# Mutations at the interface of a minibinder with the toxin RelE

The binder covered a surface of the bacterial addiction module toxin RelE made up of an N-terminal strand, neighbouring helices and loops, where hydrophobic side chains lay among polar and charged ones. Nothing was measured experimentally; all structures and binding effects were computational predictions.

Target sequence: MTLTTLYSGQEYIISALIINRHCLVQEFLLGLDKQSEVQILSLLKRTGDNGPSINGEKFKHLKGKIYELKTRTGVRVLSFFGEGKSLILTHGFFKPSKKKLQFEIGKAAEWEKTYQEHIKTQKKEKR

Starting 63-residue minibinder: MMSLFEIFFLLLLFINASKPKEAEKYARYAEDFLKNNKGNLTEEDYKILEKVIKRYEKFIKSQ

This is the structural model for those sequences.
Amino acid sequence: MTLTTLYSGQEYIISALIINRHCLVQEFLLGLDKQSEVQILSLLKRTGDNGPSINGEKFKHLKGKIYELKTRTGVRVLSFFGEGKSLILTHGFFKPSKKKLQFEIGKAAEWEKTYQEHIKTQKKEKR
Amino acid sequence: MMSLFEIFFLLLLFINASKPKEAEKYARYAEDFLKNNKGNLTEEDYKILEKVIKRYEKFIKSQ
């Protein structure tokens, strides 16, 4: 598991997970229709430049450490906060049923745990 | 300095905003990335570069 930078904003660095040599967010973005692509790229840019929106319309707390970015076109991208001012994207999907959302939250939570284990290992090696 | 993913992100952002001069800047960064990393790119890197180049060429053709 590694990270790649998607956008270095004025306030936040927006990063994505690389899992088994695949960036799931990148692959998802490449497959979007134009309207969805425009909306999610603009949202990620605003999030990086201004920080996550507190008002919750496009950035919402879901469960534990997992947050959701969403567009009106039905795009959903799950995320968690990393070290410093960073937001780490796990994966994307279209507007889910409640069951599918819980499944996708579970996946993001497992990847967040793996990220935290990697960070602990890096801090131990720096001693 | 810029990751391939960040170059891709900004290139698409400016293509979608219909800003050809800005898009050209990041298309050149993608070309430089290819030149500077020739022989060290993964298959996934080449897939991304192909999609970026095709999208940019289509955009410029439409201008």

Binder helix 1 initially lay against the target strand (T4 to S8) and helical residues from target Q26 to K45, while binder helix 3 reached target L30 and E37. Each trial applied script-chosen mutations to the best design so far, termed the reference.

## The hydrophobic patch and target E37

In trial 1, the predicted outcome of F9W for engagement of RelE was a large loss. Binder F9, in helix 1, had nestled among target L6, Y7, L41, L44 and K45, whereas the variant could not be placed reliably. The larger indole may have fitted this mostly hydrophobic patch less well than a phenyl ring.

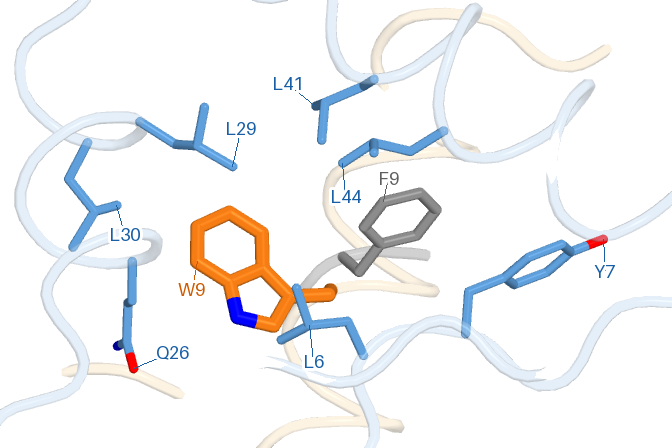
Binder F9W near target L6, Y7, L41 and L44, with the old side chain in gray, the new one in orange and target residues in blue. Only one of the repeated predictions is pictured each time, with dashes for its possible hydrogen bonds; the text follows the consensus of the predictions, so the two can differ.

In trial 2, R55K raised predicted affinity above the reference and was carried forward. Lysine preserved the salt bridge that arginine had made from helix 3 to target E37, and binder E6 gained contact with target T5. These small differences did not clearly explain the gain.

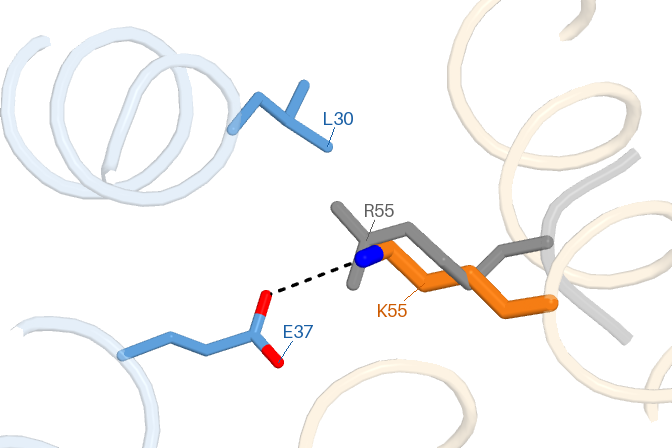
Binder R55K with target L30 and E37.

## The target strand

In trial 3, the modelled interaction between RelE and the E6Q variant suffered. Binder E6, in helix 1, had rested against target T5, L6 and Y7 and hydrogen-bonded to the backbone and side chain of target S8. Glutamine kept only the T5 and L6 contacts, suggesting that a carboxylate suited this strand better than a similarly sized amide.

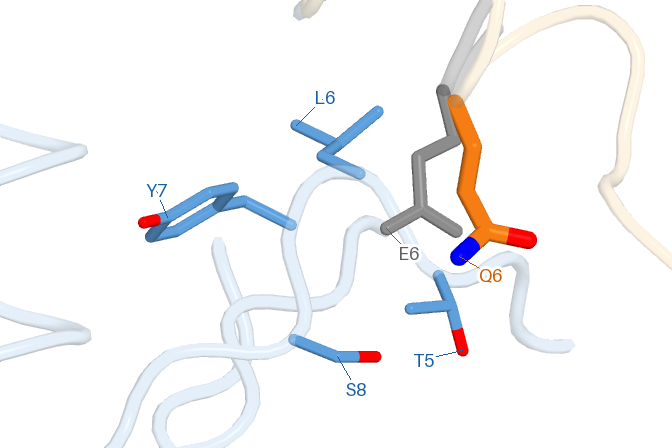
Binder E6Q beside target T5, L6, Y7 and S8.

In trial 4, E6F+L13E+E44Y was predicted to make a far poorer binder, and no dependable complex emerged. The mutations removed the hydrogen-bonding group of binder E6, put a charge where binder L13 had met target L41 and K45, and removed a helix 3 charge near the likewise negative target E27. Any relief of repulsion was apparently outweighed, although the effects could not be separated.

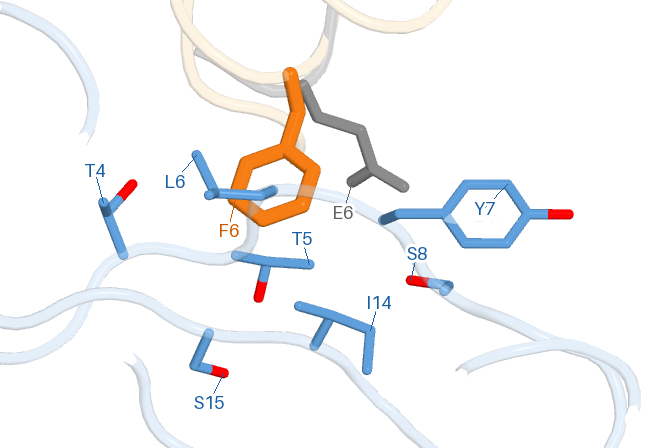
Binder E6F, superposed on the earlier design's pose, near target T5, L6, Y7 and S8.

In trial 5, the computed affinity of the E6K variant declined sharply, and its position on RelE was uncertain. Lysine reversed the charge and could not accept hydrogen bonds as glutamate had from target S8, either of which may have contributed.

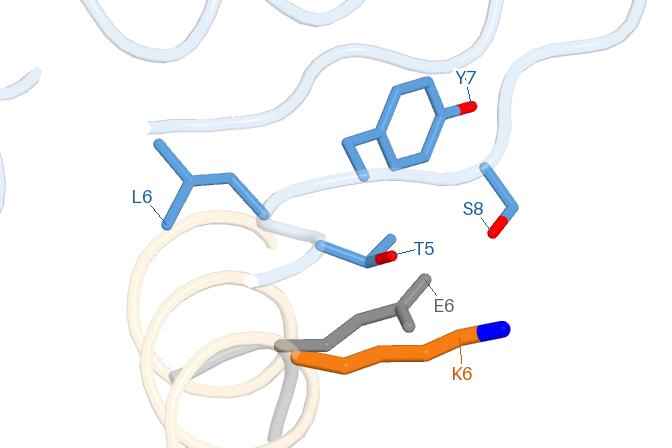
Binder E6K, superposed on the earlier design's pose, beside target T5 to S8.

## The target helices

In trial 6, F8L+N16K greatly underperformed the reference in predicted binding. In helix 1, binder residue 8 only grazed target Q26 before and after. Binder N16 had hydrogen-bonded to target K34 and E37 and touched V38; lysine lay against E37 and V38 and formed a salt bridge with E37, but lost the bond to K34. A new charge pair thus did not guarantee a gain.

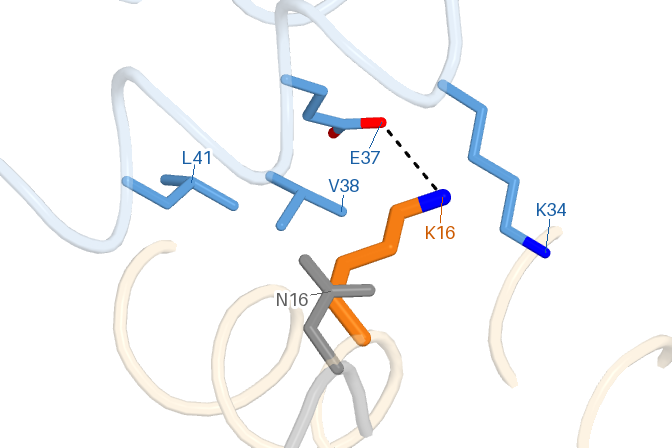
Binder N16K among target K34, E37, V38 and L41.

In trial 7, the predicted outcome of F8L alone was improved engagement, and this variant became the reference. Phenylalanine had brushed target Q26, and leucine made no persistent target contact, so the contacts left the gain unexplained. The result did implicate N16K, at least alongside F8L, in the preceding loss.

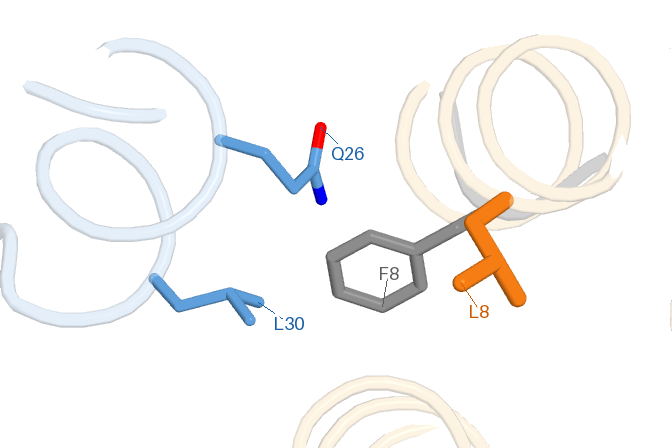
Binder F8L with target Q26 and L30.

## The binding face of helix 1

In trial 8, F9W+L12F+T42S lowered predicted affinity far below the reference and left the binding mode unresolved. Binder F9 had contacted target L6, Y7, L41 and L44, whereas binder L12 had only skimmed target Q26, L30, E37 and L41, and binder loop residue T42 had just reached target R21. F9W, already unfavorable alone, could have accounted for the loss.

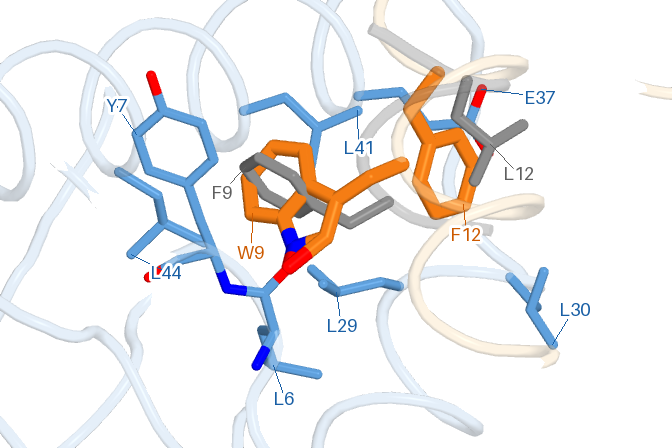
Binder F9W+L12F near target L6, Y7, L29, L30, L41 and L44.

In trial 9, E6Q was applied again, now with F8L present, and the modelled interaction suffered severely. Glutamine retained the backbone hydrogen bond to target T5, packing against T5 and L6, and a hydrogen bond to S8, while binder S3 gained one to target T4. Contact with target Y7 and the bond to the S8 backbone were lost again, possibly because the amide sat differently along the strand.

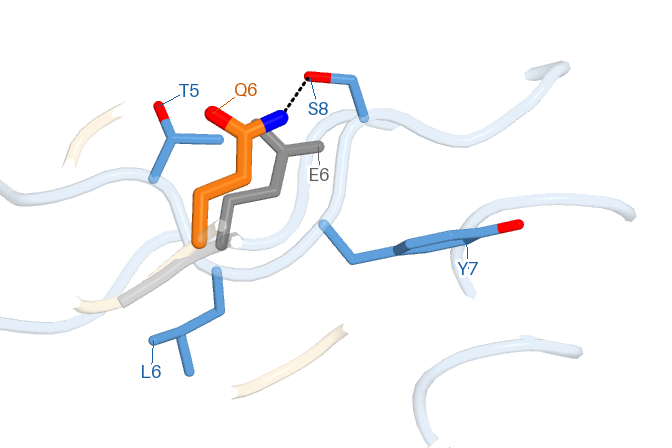
Binder E6Q along target T5, L6, Y7 and S8.

In trial 10, S3L+L12Y was expected to leave a much weaker binder, and it yielded no trustworthy arrangement. Binder loop residue S3 had hydrogen-bonded to the backbone of target T5, and binder L12 had lightly touched the target helices. Loss of the serine hydroxyl, crowding by tyrosine, or both could have been responsible.

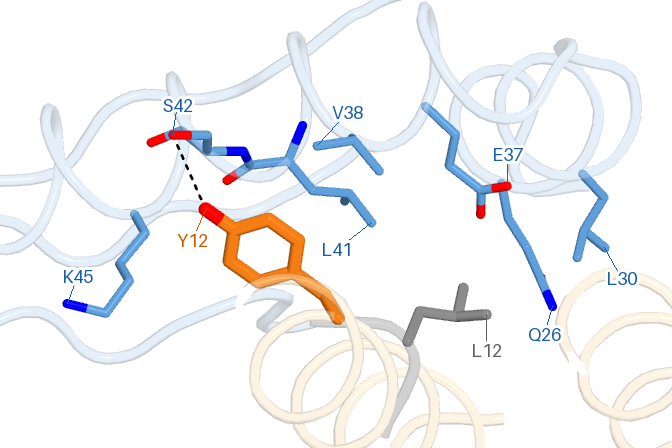
Binder L12Y near target Q26, L30, E37 and L41.

In trial 11, the computed affinity of the E6F+L12V+K55Y variant fell steeply, with no reliable placement on RelE. The mutations removed the carboxylate bonded to target S8, shortened the marginally engaged binder L12, and eliminated the charge paired with target E37. Disturbing polar contacts on both binder helices was a plausible cause, but no mutation was isolated.

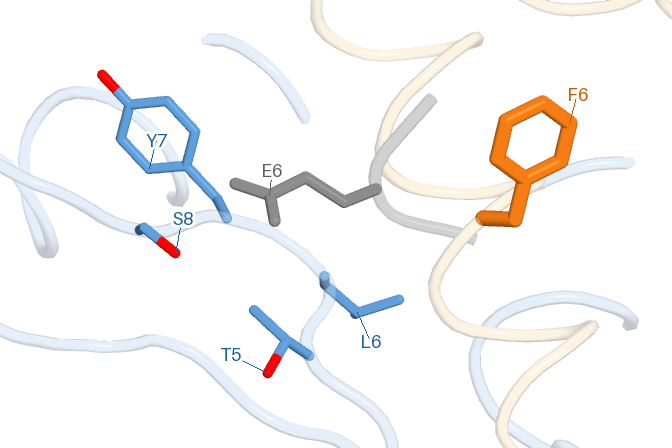
Binder E6F, superposed on the earlier design's pose, with target T5 to S8.

In trial 12, N16Y roughly matched the reference in predicted binding and was not retained. Like asparagine, tyrosine hydrogen-bonded to target E37 and touched V38. It also lay against target K34, E37 and L41, and binder F5 gained contact with target L6. The site seemed to accommodate a ring without rewarding the extra packing.

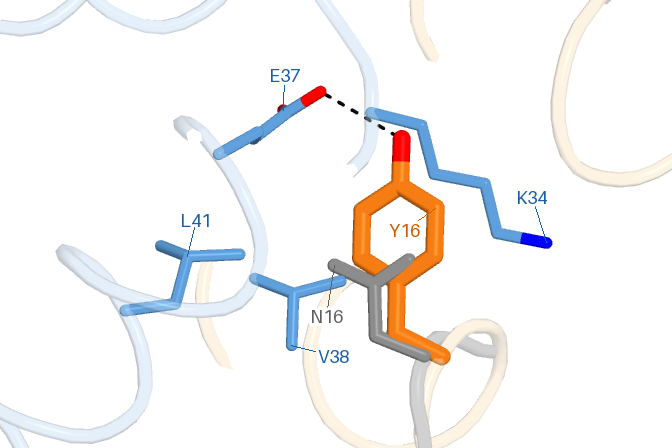
Binder N16Y among target K34, E37, V38 and L41.

In trial 13, the predicted outcome of F9E was a major loss of engagement, and the complex was poorly defined. Burying a carboxylate where phenylalanine had met target L6, Y7, L41 and L44 would probably have carried a heavy desolvation cost.

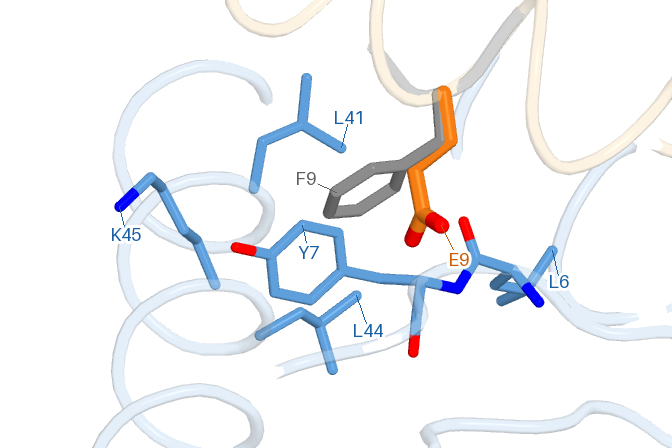
Binder F9E, superposed on the earlier design's pose, near target L6, Y7, L41, L44 and K45.

In trial 14, F9M greatly lowered modelled affinity relative to the reference, again without a convincing bound structure. Methionine is hydrophobic but flexible and lacks a flat ring. Taken with the tryptophan and glutamate variants, this suggested that the patch required the size and shape of phenylalanine as well as its nonpolar character.

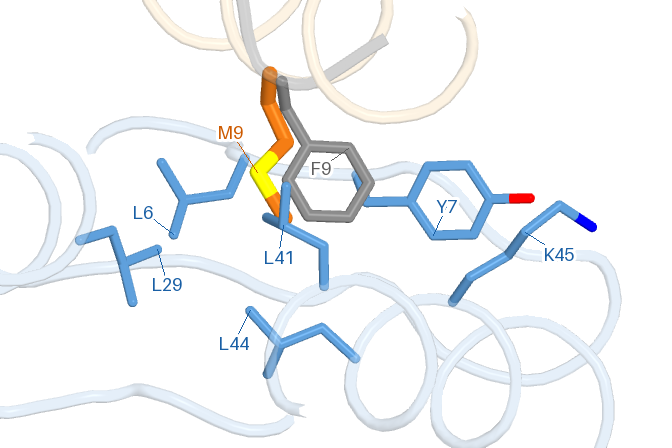
Binder F9M near target L6, Y7, L29, L41 and L44.

## Contacts from helices 1 and 3

In trial 15, the predicted interaction between RelE and the F5P+E44Q variant benefited, and both mutations were kept. Binder F5 had contacted target T4, C23 and Q26; proline, often tolerated at the start of a helix, retained T4 and Q26. Binder Q44 kept the glutamate's contact with target H22 and added E27, perhaps because a neutral amide approached that acid more easily. Neither mutation could be credited alone.

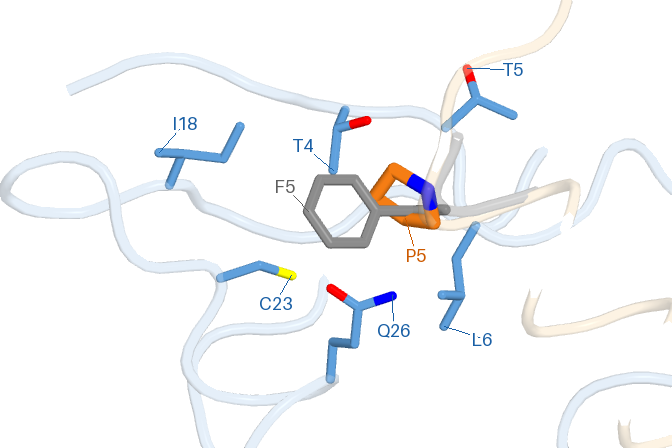
Binder F5P with target T4, C23 and Q26.

In trial 16, N16R+I48N+V52A was predicted to give a better binder, which became the reference. Binder R16 exchanged the asparagine's hydrogen bonds to target K34 and E37 for a salt bridge with E37, and stretched across target K34, E37, V38 and L41. Its reach may have helped, since lysine had bridged to E37 without engaging K34 or L41, but its contribution was not isolated.

In helix 3, binder N48 kept contact with target L30 but lost Q26, and A52 only grazed the target L30 against which valine had rested. Elsewhere, binder F9, L12 and T42 gained packing with target L29, L30 and R21, respectively, while binder E6 lost its contact with target Y7 and its hydrogen bonds to S8. The smaller helix 3 side chains may have let the binder settle differently.

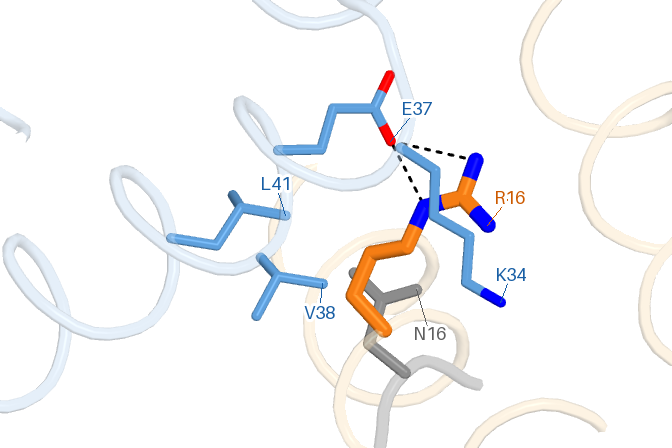
Binder N16R among target K34, E37, V38 and L41.

In trial 17, the computed affinity of the E6W variant dropped sharply. Glutamate had touched target T5 and L6, whereas tryptophan touched L6 and Y7. Because this reference already lacked the bonds to target S8, their loss could not explain the result; the charge or smaller size of glutamate may have mattered.

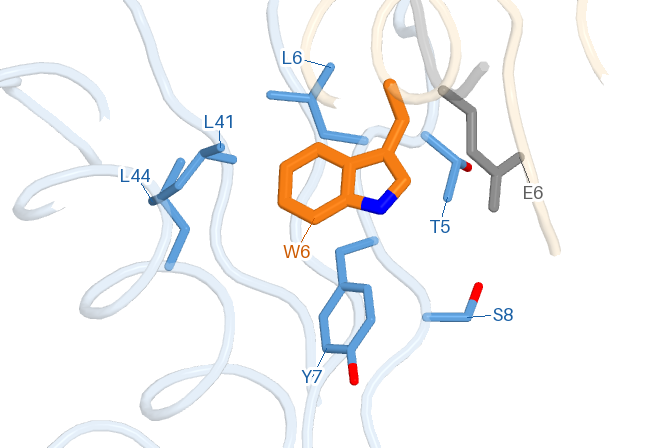
Binder E6W near target T5, L6, Y7 and S8.

In trial 18, L12M performed about as well as the reference in predicted binding and was not adopted. Both side chains lay against target L29 and L30, consistent with a conservative hydrophobic exchange. Binder K55 lost its hydrogen bond to the backbone of target L32 without evident net cost.

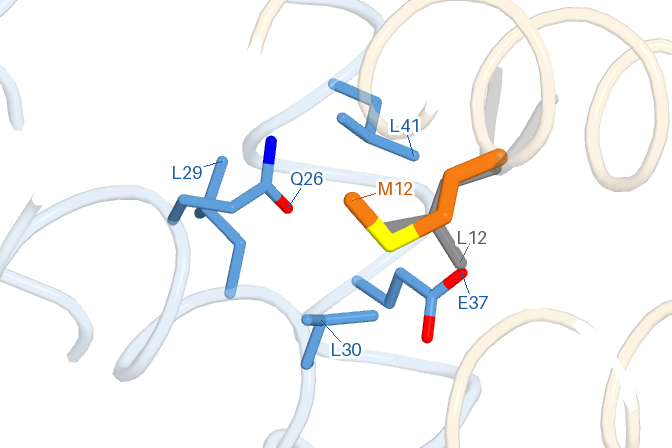
Binder L12M near target Q26, L29, L30, E37 and L41.

## The whole interface

The best design came from trial 16 and carried F5P+F8L+N16R+E44Q+I48N+V52A+R55K. It was predicted to bind far better than the starting design, with a confidently modelled interface.

Final sequence: MMSLPEILFLLLLFIRASKPKEAEKYARYAEDFLKNNKGNLTEQDYKNLEKAIKKYEKFIKSQ

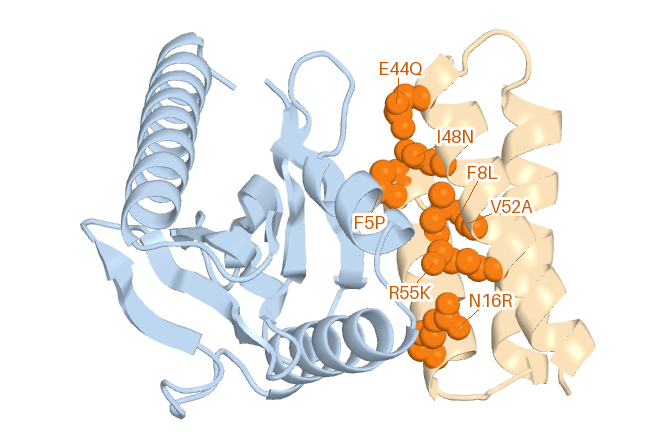
The final complex, with RelE in pale blue, the binder in pale orange and side chains that differ from the start as orange spheres.

The predictions favored a hydrophobic face on binder helix 1, centred on F9 against target L6, Y7, L29, L41 and L44 and flanked by binder L10, L12 and L13. Methionine served about equally at binder position 12, and leucine was preferred to phenylalanine at the peripheral position 8. Along the target strand, glutamate was favored at binder position 6 over every alternative tried.

Around target E37, the favored binder offered R16 and K55, with lysine preferred to arginine at position 55, while binder N48, K51 and K55 covered target L30. Support for binder P5, R16, Q44, N48 and A52 came only from combined mutations. The predictions argued against tryptophan, methionine or glutamate at binder position 9, against glutamine, lysine or bulky aromatics at position 6 and, less directly, against lysine at position 16. Aromatics at binder position 12 appeared only in unfavorable combinations and so warranted caution.